The target is a lytic transglycosylase domain-containing protein from Pseudomonadota.

Target sequence: MIDLPPASPPVAPYTAAINRETCVLQAAAHYRAHPDLVRAIIRTEKGTTGKVSYNKNGSFDMGLMQINSVHLTDFKKFNISRDMLVNNECLNIFIGTYLLRRGMLGTEDFWKGVGNYHSTTPEKNALYKQRVWENLKVIQGRK

Starting minibinder: QDFAGMKASKKTWYKYEELAEALIDIISAFIKLAEKDGSPAAKAEAKSLKKLLKSQKKQLATIRKKIAQ

Folding the sequences together gives this model.
């Protein structure tokens, strides 16, 4: 197809100007997650604004917190597009931190809850939470 | 976005309620940040976000009506 697709709604210019640190601190405070946990997930995911990473099952991960495309059907009902999640860093941080909190509320085991951000499959959950813990130690200056 | 005509399970409606509440909170946080900034661009964005907030609150009310049925 050589026809251009319809233009996507523009990413909100103001939220793109808010610095990352402010967004991390505000999202973490709102969702009662430690900001270093949010930073550890970003580090674990190797995420960047604008990044799309494709998974073997055909899903993809979006933006700074690498939010999985499984959520897009629901988010689109609220006018949150793929482009917004990939490119609006502050929105990505808030939605990513919301999803982290949801995974934590699904269990009384804190680290299993962190692993739920990535997967509820036990093996994948265990590997993910181990990586997040290692990155958290780096962020907090621990060995 | 057309929740009034949508059919879904109670579990799905509860998921949408939770997401709608989260988005209202996010939009509210962005309004506060834009108002604190105070530049002409931030003020224009805050006004736009307030319209979006009103629309999102109407969607939440619709979702809650579906849950109550």
């Amino acid at each position: 197809m050589i026809d251009l697709p319809p233009a996507s709604p523009p990413v909100a210019p103001y939220t793109a100007a808010i610095n990352r640190e402010t967004c991390v601190l505000q999202a973490a405070a709102h969702y009662r997650a430690h900001p270093d946990l949010v930073r550890a997930i970003i580090r674990t995911e190797k995420g960047t604004t604008g990044k799309v990473s494709y998974n073997k099952n055909g899903s993809f991960d979006m933006g700074l917190m690498q939010i999985n495309s499984v959520h897009l059907t629901d988010f689109k009902k609220f006018n949150i597009s793929r482009d917004m999640l990939v490119n609006n860093e502050c929105l990505n941080i808030f939605i990513g931190t919301y999803l982290l909190r949801r995974g934590m509320l699904g269990t009384e085991d804190f680290w299993k809850g962190v692993g739920n951000y990535h997967s509820t499959t036990p093996e994948k959950n265990a590997l993910y939470k181990q990586r997040v813990w290692e990155n958290l130690k780096v962020i907090q200056g621990r060995k | 976005q057309d929740f009034a005509g949508m059919k879904a399970s109670k579990k799905t409606w509860y998921k949408y309620e939770e997401l709608a509440e989260a988005l209202i909170d996010i939009i509210s946080a962005f309004i506060k940040l834009a108002e604190k900034d105070g530049s002409p661009a931030a003020k224009a964005e805050a006004k736009s976000l307030k319209k979006l907030l009103k629309s999102q609150k109407k969607q939440l009310a619709t979702i809650r009506k579906k849950i109550a049925q």

All structures and outcomes here are computed predictions, not laboratory measurements.

## Mutant 1: F3V

Q: Binder loop residue F3 rests on target K77 and F78. True or false: F3V is predicted to bind less tightly than the current lead, the starting design.

A: True. Valine makes no lasting contact and the binder shifts, probably because this side chain lacks the ring's reach.

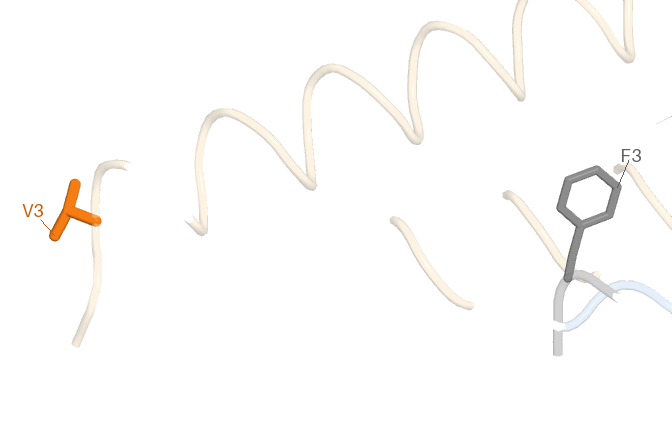
F3V, with the earlier binder overlaid on the new pose; close-ups show old side chains gray, new ones orange and any target residues blue. Only one of the repeated predictions is pictured each time, with dashes for its possible hydrogen bonds; the text counts only contacts that most of the models share.

## Mutant 2: K15L

Q: K15, in binder helix 1, forms a salt bridge with target D74. If the current lead acquires K15L, which way does predicted binding move?

A: Downward. Leucine only grazes target D74 and R102, and losing the charge pair is the likely cost.

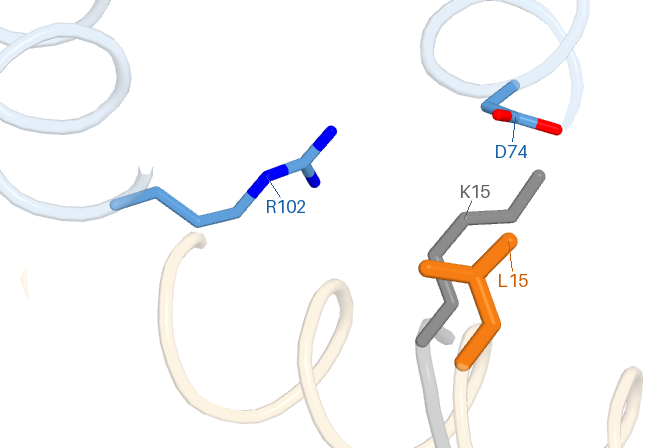
K15L with target D74 and R102.

## Mutant 3: E18W

Q: E18, in binder helix 1, hydrogen-bonds to target Y98 and forms a salt bridge with R102. Does E18W strengthen the binder's hold?

A: No, predicted binding weakens. Tryptophan lies against target Y98, R102 and L105, but this packing apparently cannot replace the polar interactions.

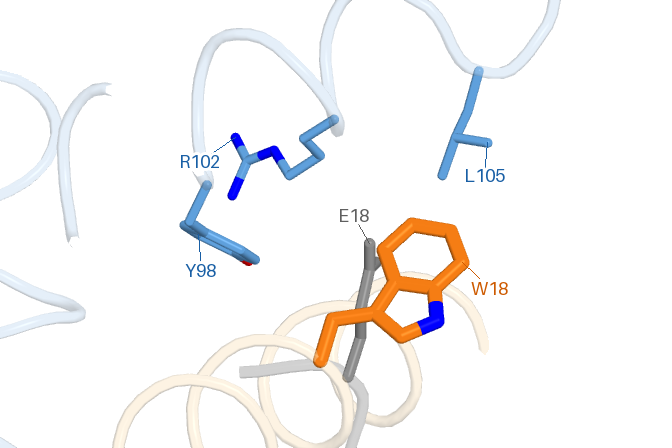
E18W with target Y98, R102 and L105.

## Mutant 4: L23G

Q: L23, in binder helix 1, sits against target F78 and I80. If we make L23G, do we lose affinity?

A: Yes, predicted affinity falls sharply, and the binder cannot be placed reliably. Glycine probably both removes a hydrophobic anchor and destabilizes the helix.

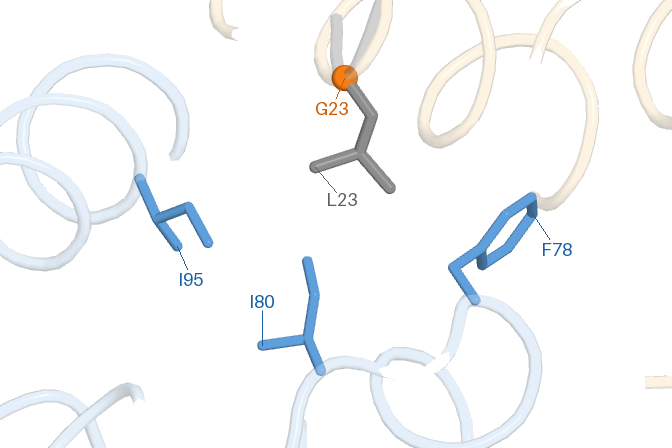
L23G overlaid on the earlier pose, with target F78, I80 and I95.

## Mutant 5: D25E

Q: D25, in binder helix 1, just brushes target H30. How does D25E change binding?

A: It leaves predicted binding about as is. The longer glutamate reaches target H30 and hydrogen-bonds to it, perhaps gaining little over bonding with water. The current lead keeps D25.

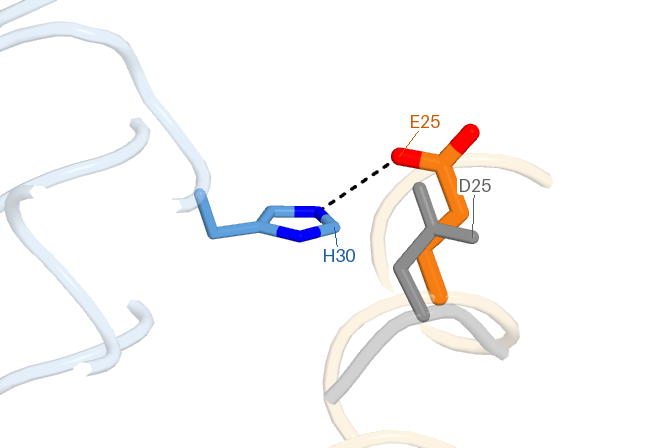
D25E with target H30.

## Mutant 6: Q1K

Q: Q1, in the binder's opening loop, makes a backbone hydrogen bond with target K77 and also bonds to N79. How should Q1K rank against the current lead?

A: About level in predicted binding. Lysine finds no consistent partner, suggesting that these terminal bonds contribute little. The replacement is not kept.

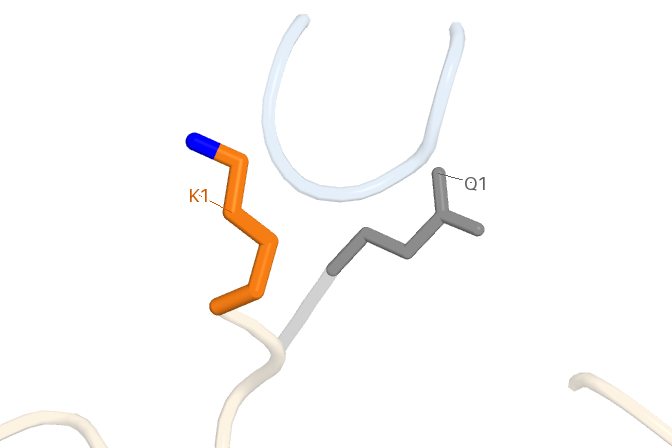
Q1K, with the earlier binder overlaid on the new pose.

## Mutant 7: I26Y

Q: I26, in binder helix 1, nestles against target F94 and I95. True or false: I26Y is predicted to bind less tightly than the current lead.

A: True, by a wide margin. Tyrosine touches target P10, C90, L91 and F94 and hydrogen-bonds to N88, but leaves I95. Binder E18 and A22 also lose their respective bond and packing with target Y98. The ring seems too bulky for the helix to sit as before.

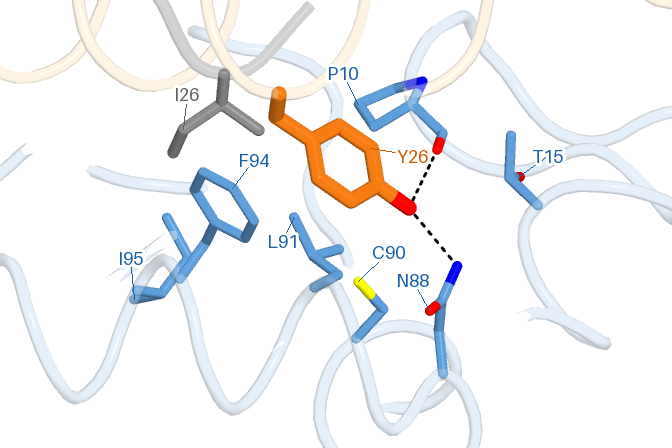
I26Y with target P10, N88, C90, L91, F94 and I95.

## Mutant 8: E18D

Q: In helix 1, binder E18 pairs with target Y98 and R102. Suppose the current lead acquires E18D: where does predicted binding go?

A: Upward, and this mutant becomes the current lead. Aspartate retains the hydrogen bond and salt bridge while adding packing against target Y98. Taken with E18W, this suggests that a compact acid suits the position.

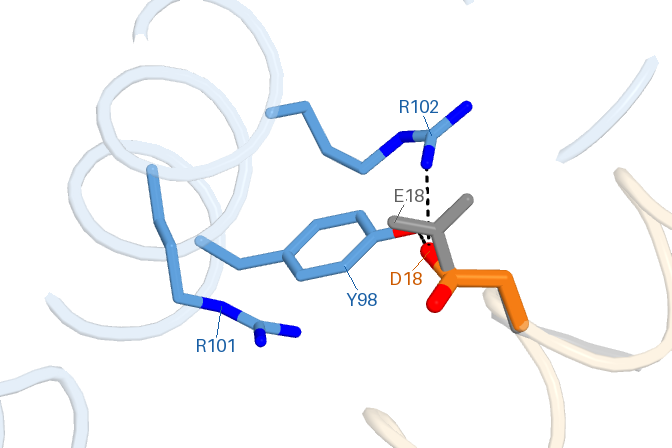
E18D with target Y98, R101 and R102.

## Mutant 9: A20S

Q: A20, in binder helix 1, touches target F78. Does A20S tighten the binder's grip?

A: No, predicted binding stays roughly where it is. Serine meets the same ring, presumably being small enough to fit alanine's space. The current lead retains A20.

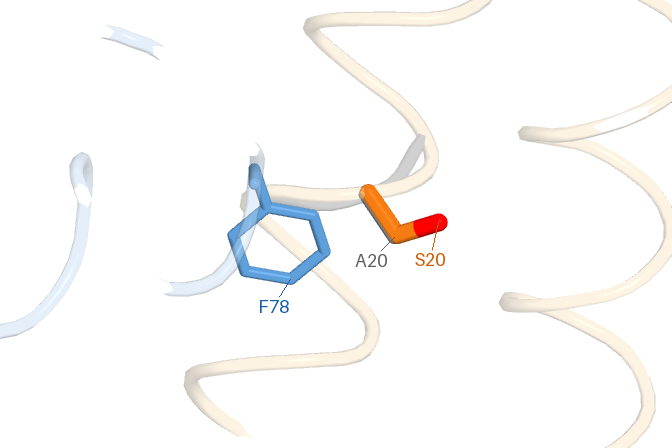
A20S with target F78.

## Mutant 10: L33R

Q: L33, in binder helix 1, leans on target Y14 and Q26, and its backbone hydrogen-bonds to Y14. Does L33R cost us affinity?

A: No, predicted affinity is roughly kept. Arginine preserves the contacts with target Y14, touches I18 and hydrogen-bonds to Q26. Packing gained and lost elsewhere may even out. The current lead stays unchanged.

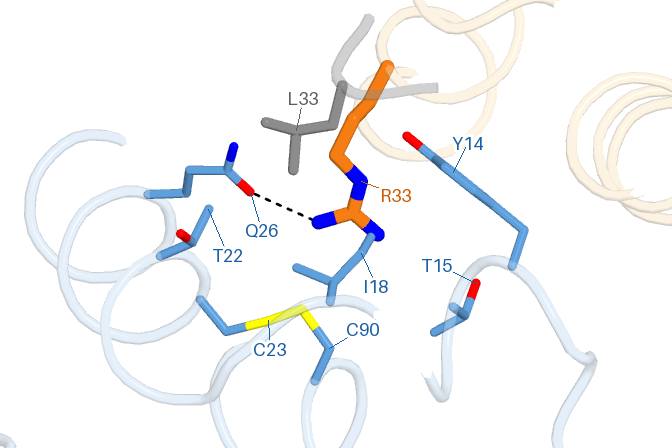
L33R with target Y14, I18 and Q26.

## Mutant 11: E45Q

Q: E45, in binder helix 2, lies against target Y14 and T15, hydrogen-bonding to T15 and the Y14 backbone. Briefly, what does E45Q do to binding?

A: It boosts predicted binding and joins E18D in the current lead. Glutamine touches target T15 and A16 and bonds to the A17 backbone, while binder I27 and F30 gain contacts on the same loop. An amide can donate as well as accept hydrogen bonds, which may suit this backbone better than a charged acid does.

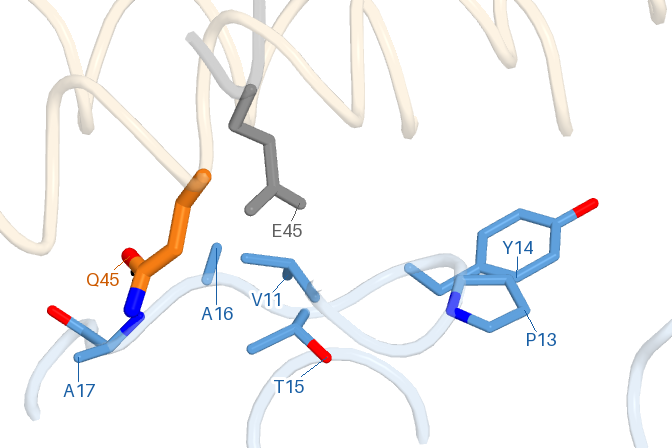
E45Q with target Y14, T15, A16 and A17.

## Mutant 12: A20Y

Q: The methyl group of binder A20, in helix 1, meets target F78. Where should A20Y rank relative to the current lead?

A: Far below it in predicted binding, with no dependable placement on the target. Since alanine and serine both fit, tyrosine probably overfills a tight space.

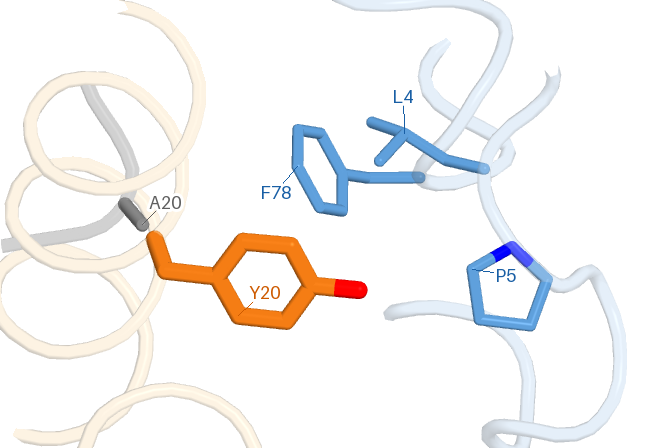
A20Y with target L4, P5 and F78.

## Mutant 13: A29V

Q: A29, in binder helix 1, contacts target F94. True or false: A29V is predicted to bind less tightly than the current lead.

A: False; modelled binding is roughly equal. Valine rests on the same ring, and its extra bulk seems to add little. It is not carried forward.

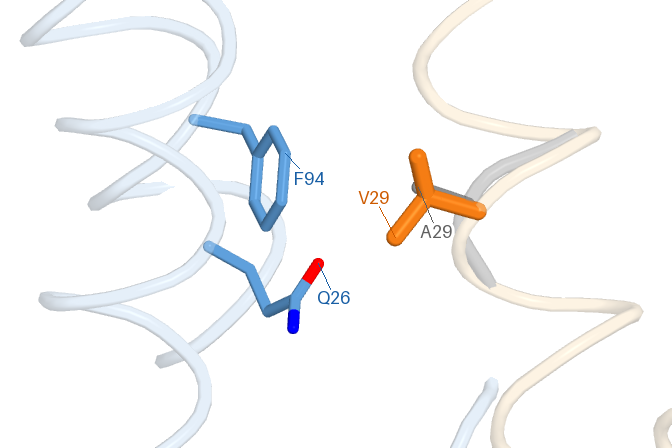
A29V with target Q26 and F94.

## Mutant 14: Q45Y

Q: Q45, in binder helix 2, touches target T15 and A16 and bonds to the A17 backbone. With Q45Y, which direction would predicted binding take?

A: Downward. Tyrosine settles against target Y14 and T15 without that bond, and the binder shifts. The slimmer amide probably matches this loop better.

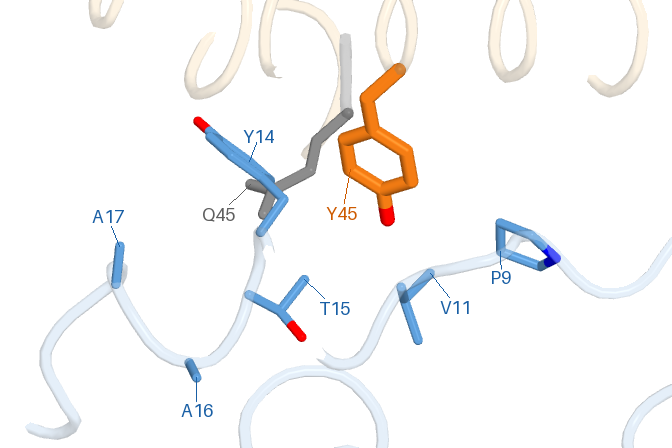
Q45Y with target Y14, T15, A16 and A17.

## Mutant 15: L49Q

Q: L49, in binder helix 2, presses against target Y14. Does L49Q strengthen binding?

A: No, predicted binding gets weaker. Glutamine touches target P13 and Y14, but the binder moves and its I27 parts from target Y14. A polar side chain may be a poorer partner for that ring than leucine.

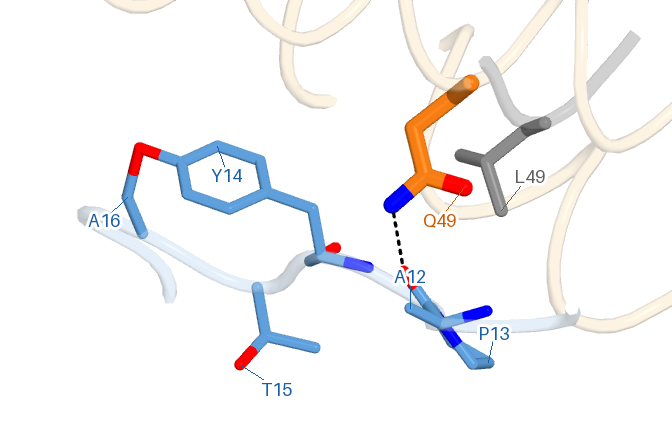
L49Q with target P13, Y14 and neighbouring residues.

## Mutant 16: F30M

Q: F30, in binder helix 1, contacts target Y14, A16 and I18 in the loop, plus helical C90, L91 and F94. If we make F30M, do we lose affinity?

A: No, we gain predicted affinity, and F30M enters the current lead. Methionine keeps only target C90, L91 and F94. The binder shifts, bringing its L23 onto target F75 and I95 and its I26 onto target Y31, while binder M6 leaves target K77 and binder Y16 leaves target D74. The flexible side chain may let helix 1 settle better on the hydrophobic surface.

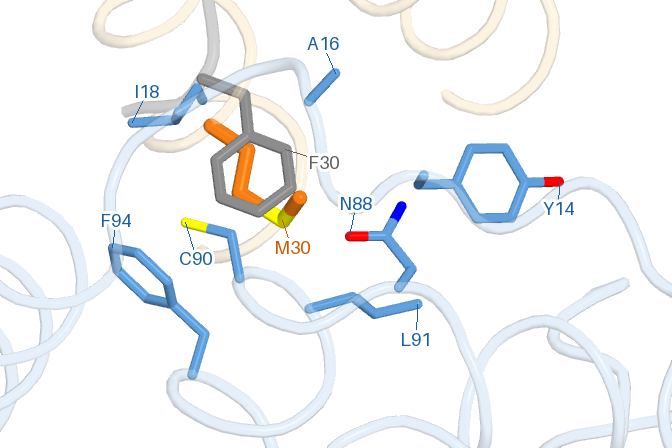
F30M with target Y14, A16, I18, C90, L91 and F94.

## What this target wants

The best design overall combines E18D, E45Q and F30M, and is predicted to bind far better than the start.

Final sequence: QDFAGMKASKKTWYKYEDLAEALIDIISAMIKLAEKDGSPAAKAQAKSLKKLLKSQKKQLATIRKKIAQ

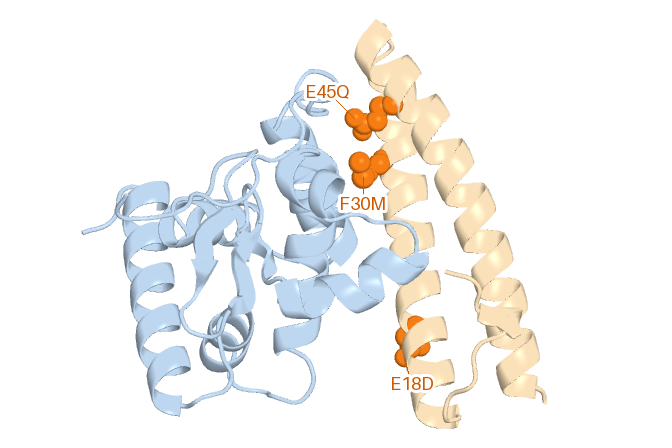
The final complex, with the target pale blue, the binder pale orange and the side chains of E18D, F30M and E45Q as orange spheres.

The predictions favor a hydrophobic face on binder helix 1, where L19, L23, I26 and M30 cover target F75, F78, I80, L91, F94, I95 and Y98. Aliphatic or flexible side chains do better than the aromatics tried at binder positions 26 and 30. Around target F78, the binder supplies rings at F3 and Y16, and position 20 appears to need a small residue.

Among the binder's polar positions, the predictions favor lysine at 15 opposite target D74, aspartate at 18, and glutamine at 45 beside target A17. The last two preferences come from before the shift with F30M: in the final model, binder D18 has no steady target contact, and Q45 touches target A17 without the hydrogen bond.

In the binder, the predictions argue against shrinking F3 or L23, removing the charge at 15, putting large rings at 18, 20, 26 or 45, and swapping L49 for a polar amide. Extra hydrogen bonds from positions 25 and 33 bring no clear predicted gain.